Target: TadE-like protein from Frankiaceae

Target sequence: MLLVVIQFALWAHASHVAASAARGGADAARVYGAAPTAGDDAARLILAQLGGTVLTGTGVQLDRRPETVTVTVTGNAVSLLPGISLPVTGHATGTLERPTP

Starting binder sequence: NIEAIKILAKAVDSLKNSKDKELVKEDGEIFKGAVEFLIKMLESSGDDSDEVKEEIEMLESILEDIEELIKAAN

Co-folded model of the target and the binder:
């Protein structure tokens, strides 16, 4: 009982950390003139700050479209029970920043 | 049980480092609900063992940390 409640809270938190990292990545990647790695670096910084307790096996994917960038963060929530996989995914999309002429 | 509570405590502690106020508020409320439920469940179990008493004390300490986090995020 106690483990199930804690597991749920940790799973929910891991999902939200992935979403927060995706948002941070999209916010960085959307900036005009941003380096090709800016979104990945920002997402991974957030994962390093928050995810070490609750996420393993993290991955970051960027999908750059003509007017938008989408960042997807994947990982597995820490499981209190061995042998159980708890995958989580976060998505965020930002409008690419463009200067007006 | 104690080890699981320690993991929860570490997750709450790491949340103190977040700059994402929406994350802190939302997950602070999730952790608060979970911790309050666990304290109530343990208190109603009728188990007066030293281990259960320690579990409740740890959870109460975590609850205080969570409440500070939520207050600071506002």
């Amino acid at each position: 009982m106690l483990l199930v409640v804690i597991q749920f809270a940790l799973w929910a938190h891991a999902s939200h950390v992935a979403a927060s990292a995706a948002r941070g990545g999209a916010d960085a990647a959307r900036v005009y003139g941003a380096a090709p790695t800016a979104g990945d670096d920002a997402a991974r910084l957030i994962l390093a700050q928050l995810g070490g307790t609750v996420l393993t096996g993290t991955g970051v994917q960027l999908d750059r479209r003509p007017e938008t960038v989408t960042v997807t963060v994947t990982g597995n929530a820490v499981s209190l029970l061995p042998g159980i996989s708890l995958p989580v995914t976060g998505h965020a999309t930002g409008t690419l920043e463009r200067p007006t002429p | 049980n104690i080890e699981a509570i320690k993991i929860l405590a570490k997750a709450v502690d790491s949340l103190k480092n977040s700059k994402d106020k929406e994350l802190v508020k939302e997950d602070g409320e999730i952790f608060k609900g979970a911790v309050e439920f666990l304290i109530k469940m343990l208190e109603s179990s009728g188990d007066d063992s030293d281990e259960v008493k320690e579990e409740i004390e740890m959870l109460e300490s975590i609850l205080e940390d969570i409440e500070e986090l939520i207050k600071a995020a506002n």

All structures and binding outcomes here were computed, not measured.

## Variant 1

The binder received proline in place of Phe31, isoleucine in place of Phe37 and lysine in place of Leu38. Predicted affinity fell sharply, and the substitutions were dropped.

No reliable complex emerged. Phe31 had rested against target Ala9 and His13, Phe37 against Met1 and Val5, and Leu38 against Leu2, Val5 and Ile6. A proline within the second helix and a charge facing this nonpolar surface were both plausible causes.

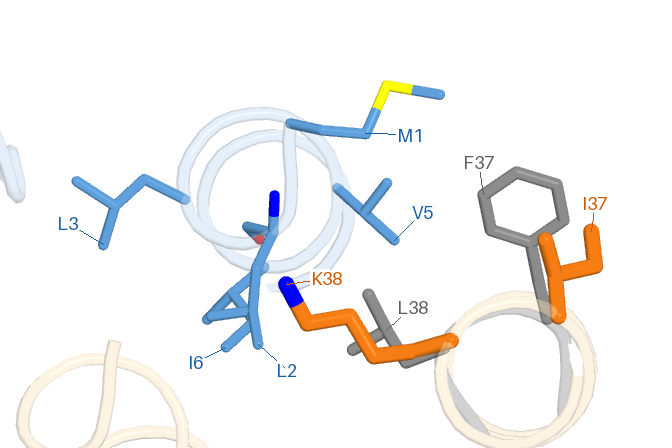
Lys38 and Ile37 overlaid on the earlier pose near target Met1, Leu2, Val5 and Ile6, with old side chains gray, new ones orange and target residues blue. Here and below, any dashes link polar atoms that lie close in one sampled model; a bond that most other predictions lack is treated as absent in the text.

## Variant 2

With histidine in place of Glu3 and aspartate in place of Ser14, computed binding went up, and this became the baseline.

In the first helix, Ser14 had only grazed target Gln49, Leu50 and Thr53, whereas Asp14 hydrogen-bonded to Thr53. Position 3 made no lasting contact either way, so the new bond was the likelier cause.

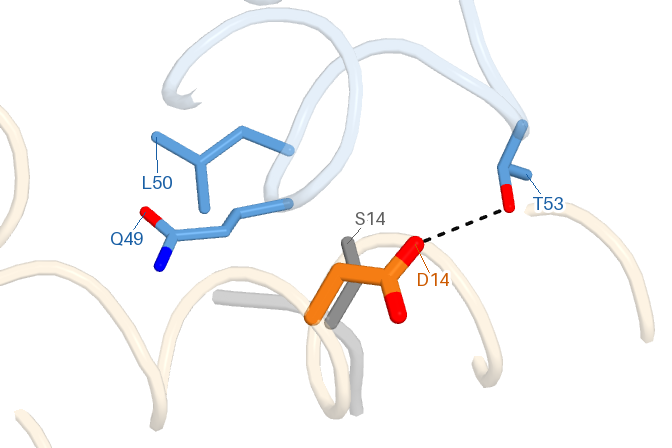
Aspartate replacing Ser14 near target Gln49, Leu50 and Thr53.

## Variant 3

Threonine in place of Leu15 and valine in place of Phe31 lowered predicted affinity greatly, and neither was kept.

Position 15 remained marginal to the interface. Val31 hardly reached target Ala9 and lost His13, suggesting it was too short to replace the ring.

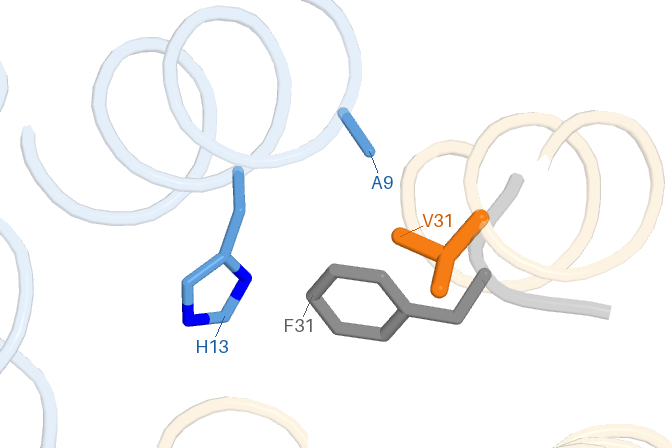
Valine replacing Phe31 near target Ala9 and His13.

## Variant 4

This variant had alanine in place of Asn1, valine in place of Ala11 and leucine in place of Phe37. Computed binding held level, so the baseline stayed.

Val11 fitted more closely against target Leu10, His13, Thr53 and Val54, and Leu37 still met Val5. However, binder Ala4 and Leu8 lost target Ile6, perhaps cancelling any gain.

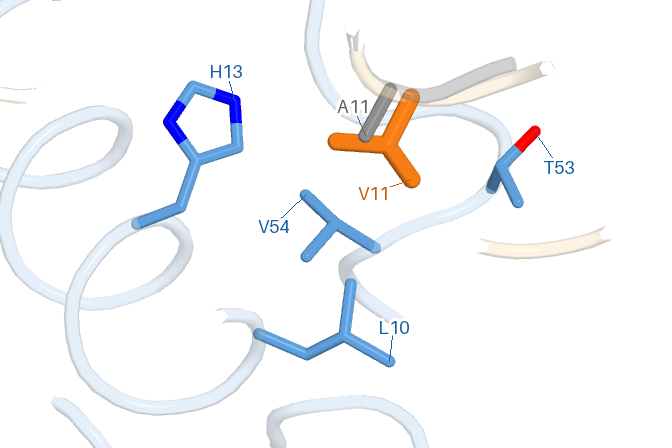
Valine replacing Ala11 among target Leu10, His13, Thr53 and Val54.

## Variant 5

Histidine in place of Asp48 left predicted affinity essentially unchanged and was not retained. Neither side chain at this binder loop position engaged the target consistently.

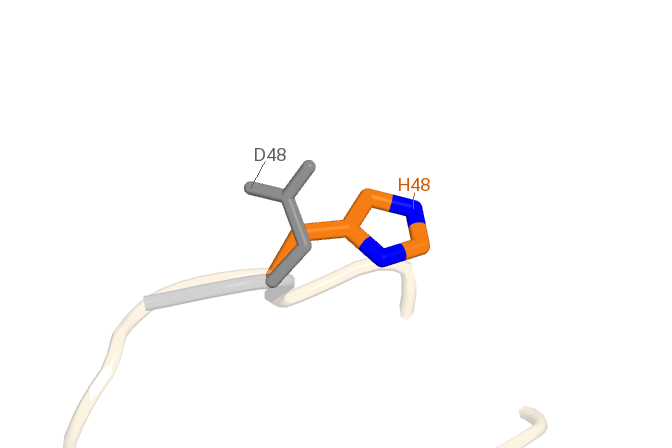
Histidine replacing Asp48, with no target residue close enough to draw.

## Variant 6

With tyrosine in place of Phe37, computed binding stayed about the same, as did the baseline. Both rings lay against target Val5, and the added hydroxyl found no evident partner.

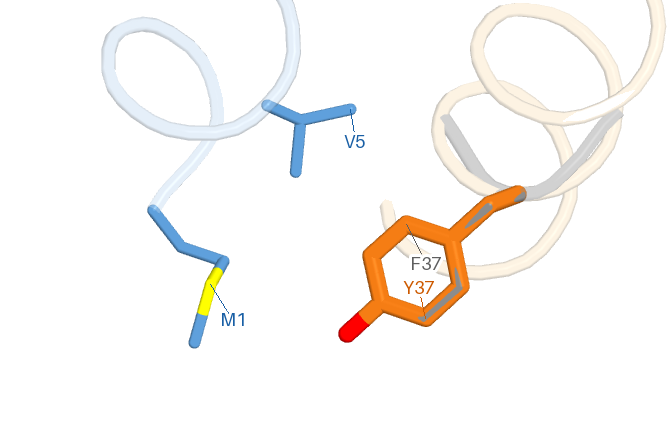
Tyrosine replacing Phe37 near target Met1 and Val5.

## Variant 7

The substitutions were leucine in place of Ile5, isoleucine in place of Asp14 and aspartate in place of Phe31. The variant was predicted to bind far more weakly and was discarded.

Its placement on the target was uncertain. Ile5 had contacted target Leu2, and leucine was a mild exchange. Likelier culprits were Ile14, whose side chain could not hydrogen-bond to target Thr53, and the charge replacing the ring beside target Ala9 and His13.

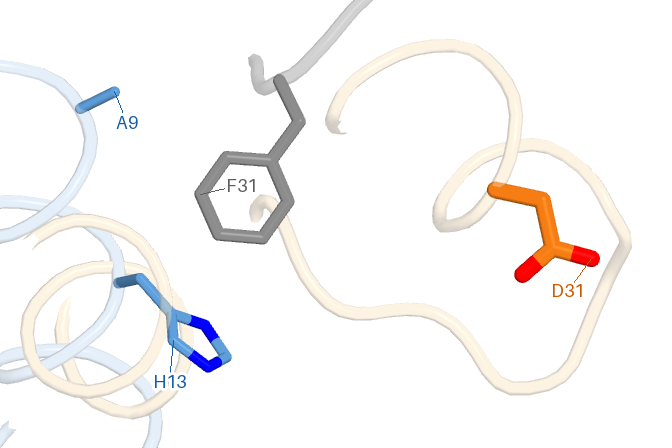
Aspartate replacing Phe31, overlaid on the earlier pose near target Ala9 and His13.

## Variant 8

Phenylalanine in place of Asp14 and tyrosine in place of Asp27 sent computed binding steeply down, and both were abandoned.

No dependable pose was found. Asp14 had hydrogen-bonded to target Thr53, and Asp27, in the second helix, to target His13 and His16. Bulky rings probably could not stand in for these compact acceptors, though their separate costs were unknown.

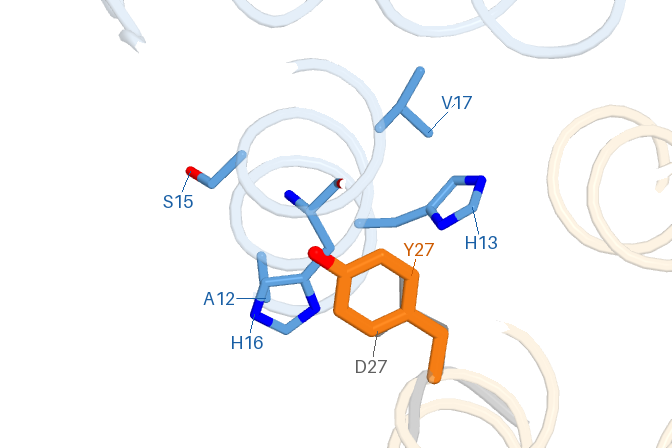
Tyrosine replacing Asp27, overlaid on the earlier pose near target His13 and His16.

## Variant 9

With asparagine in place of Phe31 and phenylalanine in place of Ala34, predicted affinity fell, leaving the baseline as it was.

Asn31 only brushed target Ala9 and His13. One helical turn along, Phe34 lay against target Val5, Phe8 and Ala9, where alanine had made little contact. The new ring apparently could not make up for the old one.

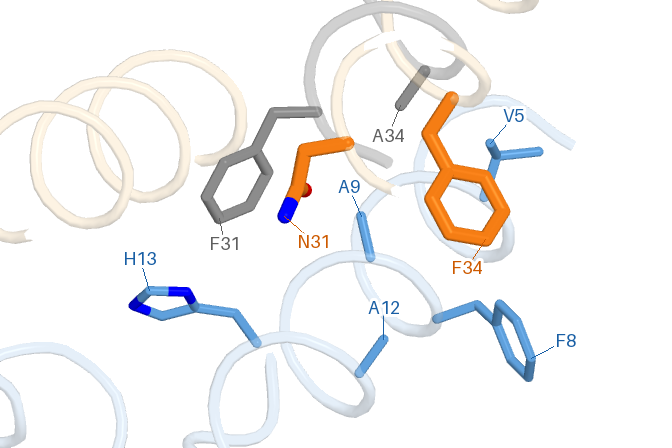
Phe34 and Asn31 near target Val5, Phe8, Ala9 and His13.

## Variant 10

Aspartate in place of Ser18 brought computed binding down and was set aside.

Both residues, in the loop after the binder's first helix, touched target Leu50, so the contacts did not explain the loss. A charge may have been costly beside that nonpolar side chain.

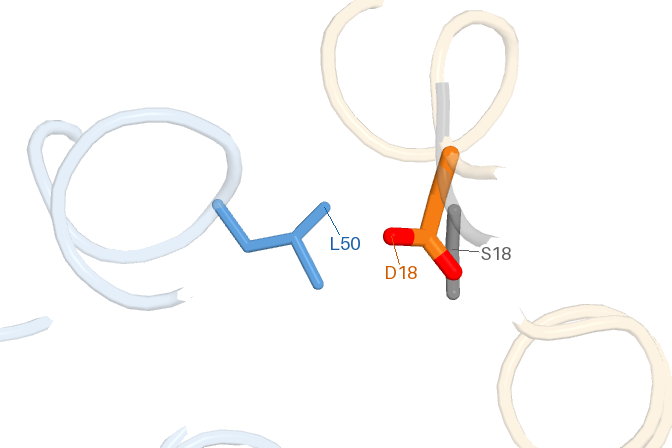
Aspartate replacing Ser18 beside target Leu50.

## Variant 11

Carrying tryptophan in place of both Ile30 and Phe31, the binder was predicted to bind much more weakly. The baseline stood.

Trp30 met target Phe8 instead of Ala9, while Trp31 kept His13 but also lost Ala9. Binder Ala4 parted from target Leu80, and Glu26 from target His16, suggesting that the larger rings had shifted the binder.

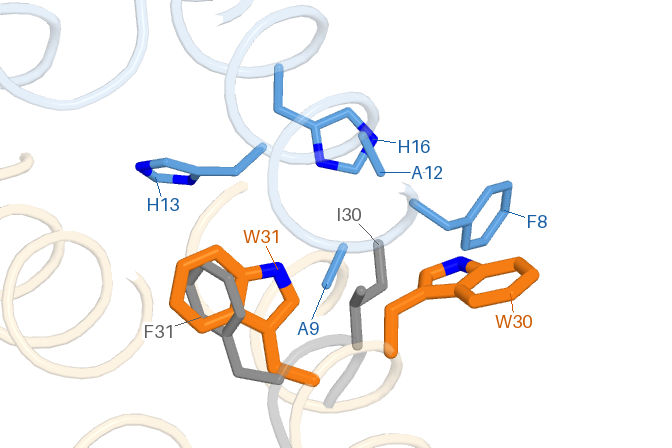
Trp30 and Trp31 near target Phe8, Ala9 and His13.

## Variant 12

This variant combined tyrosine in place of Lys10, leucine in place of Ser18 and isoleucine in place of Leu42. Predicted affinity fell, and none was carried forward.

Tyr10 loosened the contact with target Thr53, Leu18 moved from target Leu50 to Gln49, and Ile42 scarcely reached target Leu2. Binder Asp20 also lost its salt bridge to target Arg23. New contacts, including a backbone hydrogen bond between binder Lys19 and target Gln49, apparently did not compensate.

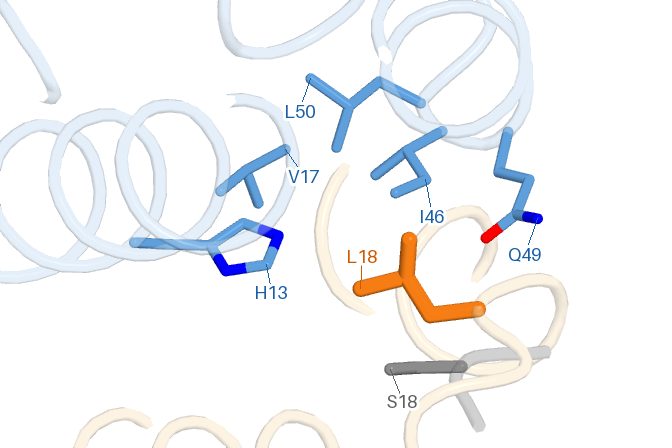
Leucine replacing Ser18 near target Gln49 and Leu50.

## Variant 13

Proline in place of Ala4 raised predicted affinity, making this the new baseline.

Ala4 had touched target Ile6 and Leu80, whereas Pro4 sat against Leu3 and Ile6. Proline is often tolerated in a helix's first turn, and its ring may have suited this nonpolar patch.

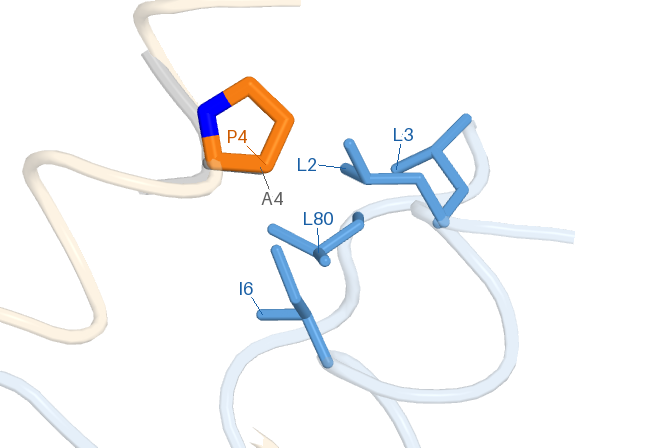
Proline replacing Ala4 near target Leu3, Ile6 and Leu80.

## Variant 14

With serine in place of Asn1, alanine in place of Pro4 and threonine in place of Ile7, computed binding hardly moved. The baseline was kept.

Ser1 remained peripheral, Thr7 preserved the contact with target Leu10, and Ala4 held target Ile6 but lost Leu3. Proline's advantage therefore seemed to depend on context, or was offset by the other substitutions.

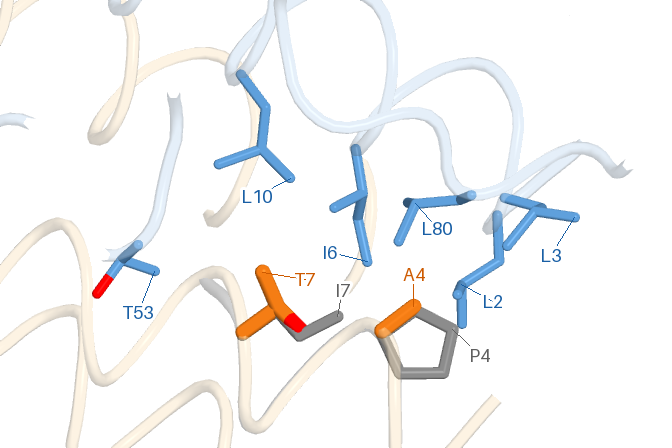
Ala4 and Thr7 near target Leu3, Ile6 and Leu10.

## Variant 15

Given histidine in place of Leu23, the binder was predicted to bind far more weakly, and leucine was retained.

Near the start of the second helix, His23 still lay against target His16 and added a hydrogen bond to target Ser20. The contacts thus did not account for the loss, although burying a polar ring may have cost more than the bond returned.

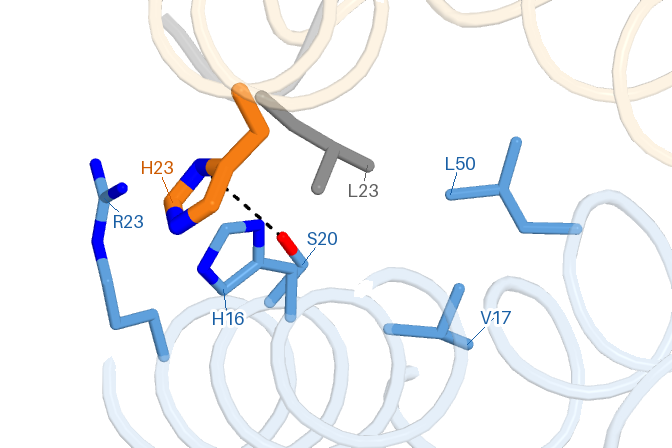
Histidine replacing Leu23 near target His16 and Ser20.

## Variant 16

Asparagine in place of Phe31, this time alone, cut predicted affinity sharply and was not kept.

Asn31 made only glancing contact with target Ala9 and His13. Binder Ile5, Leu8 and Glu26 lost target Leu2, Ile6 and His16 respectively, while other contacts formed. This isolated the importance of Phe31, which seemed to set the seating of both binder helices.

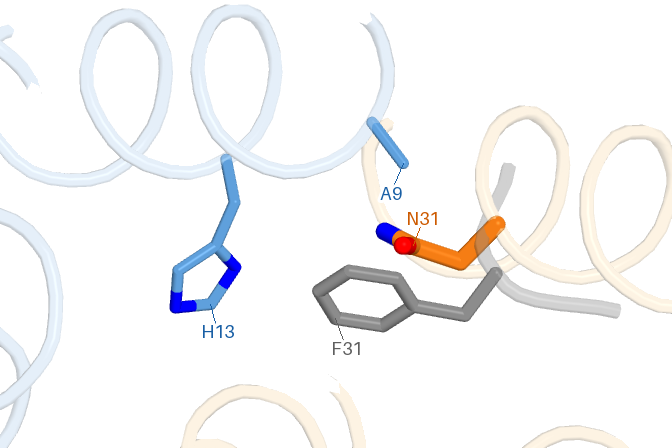
Asparagine replacing Phe31 near target Ala9 and His13.

## Variant 17

Computed binding went down with glycine in place of Lys10, so lysine stayed.

Lys10 had leaned against target Thr53, which glycine hardly reached. Tyrosine had also loosened that contact, suggesting that a long, flexible side chain fitted best. Glycine may additionally have destabilized the first helix.

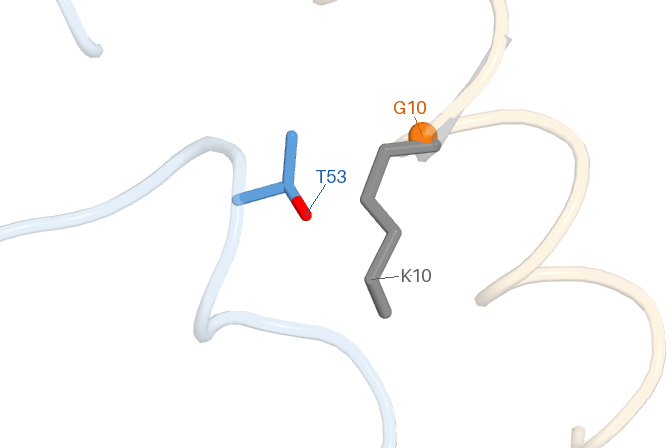
Glycine replacing Lys10 near target Thr53.

## Variant 18

Phenylalanine in place of Leu8 caused a large fall in predicted affinity and was discarded.

Phe8 of the binder still met target Ile6, but neighbouring Ile7 lost target Leu10. The ring may have been too bulky to let the first helix settle.

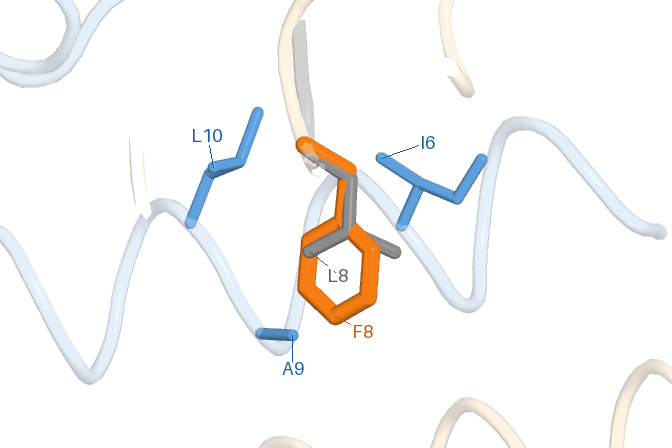
Phenylalanine replacing Leu8 near target Ile6, Ala9 and Leu10.

## Variant 19

With serine in place of Asn1, glutamate in place of Asp14 and asparagine in place of Asp20, predicted affinity rose. All three entered the baseline.

The longer Glu14 kept the hydrogen bond to target Thr53, added one to its backbone, and lay against Gly52 and Thr53. Asn20 still hydrogen-bonded to target Ser20 but gave up the salt bridge to Arg23. Ser1 made no lasting contact, and Pro4 lost target Leu3. Glutamate's reach was the most plausible cause, though it was not tested alone.

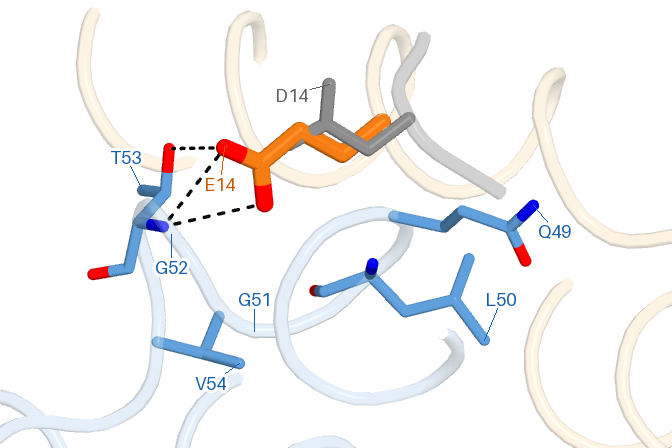
Glutamate replacing Asp14 near target Gly52 and Thr53.

## The resulting design

Variant 19 was the best overall, carrying Ser1, His3, Pro4, Glu14 and Asn20. It was predicted to bind far more tightly than the starting binder, with a confidently modelled interface.

Final binder sequence: SIHPIKILAKAVDELKNSKNKELVKEDGEIFKGAVEFLIKMLESSGDDSDEVKEEIEMLESILEDIEELIKAAN

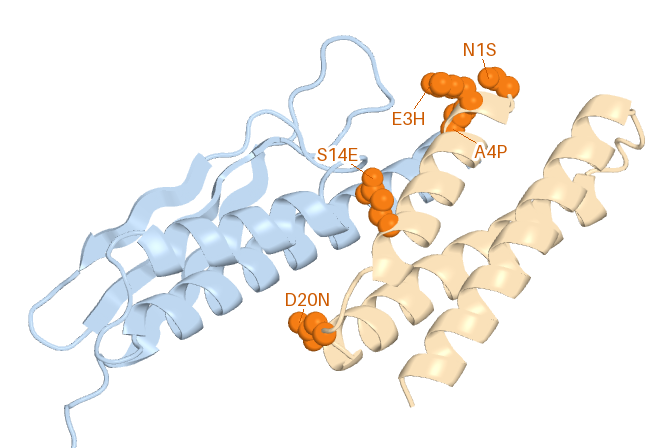
The final complex, with the target pale blue, the binder pale orange and side chains differing from the start as orange spheres.

## What the predictions favored

The predictions favored nonpolar side chains of fitting size along the target helix from Leu2 to His16. Binder Phe31, against target Ala9 and His13, was central: every variant replacing it lowered computed binding. Leucine suited position 8, against target Ile6, and position 23, against target His16. Binder Leu38 and Met41 covered the target's N-terminal end, though neither was tested alone. Position 37 tolerated tyrosine or leucine, and proline at position 4 helped in one context.

Polar groups were favored where they had partners. Binder position 14 did best with an acidic side chain reaching target Thr53, with Lys10 alongside. Asp27 paired with target His13 and His16, serine suited position 18 beside target Leu50, and position 20 could keep its bond to target Ser20 without a charge.

The predictions argued against larger rings at binder position 8 or at 30 and 31 together, small or polar residues at 31, histidine at 23, aspartate at 18 and glycine at 10. Added contacts did not by themselves ensure tighter predicted binding.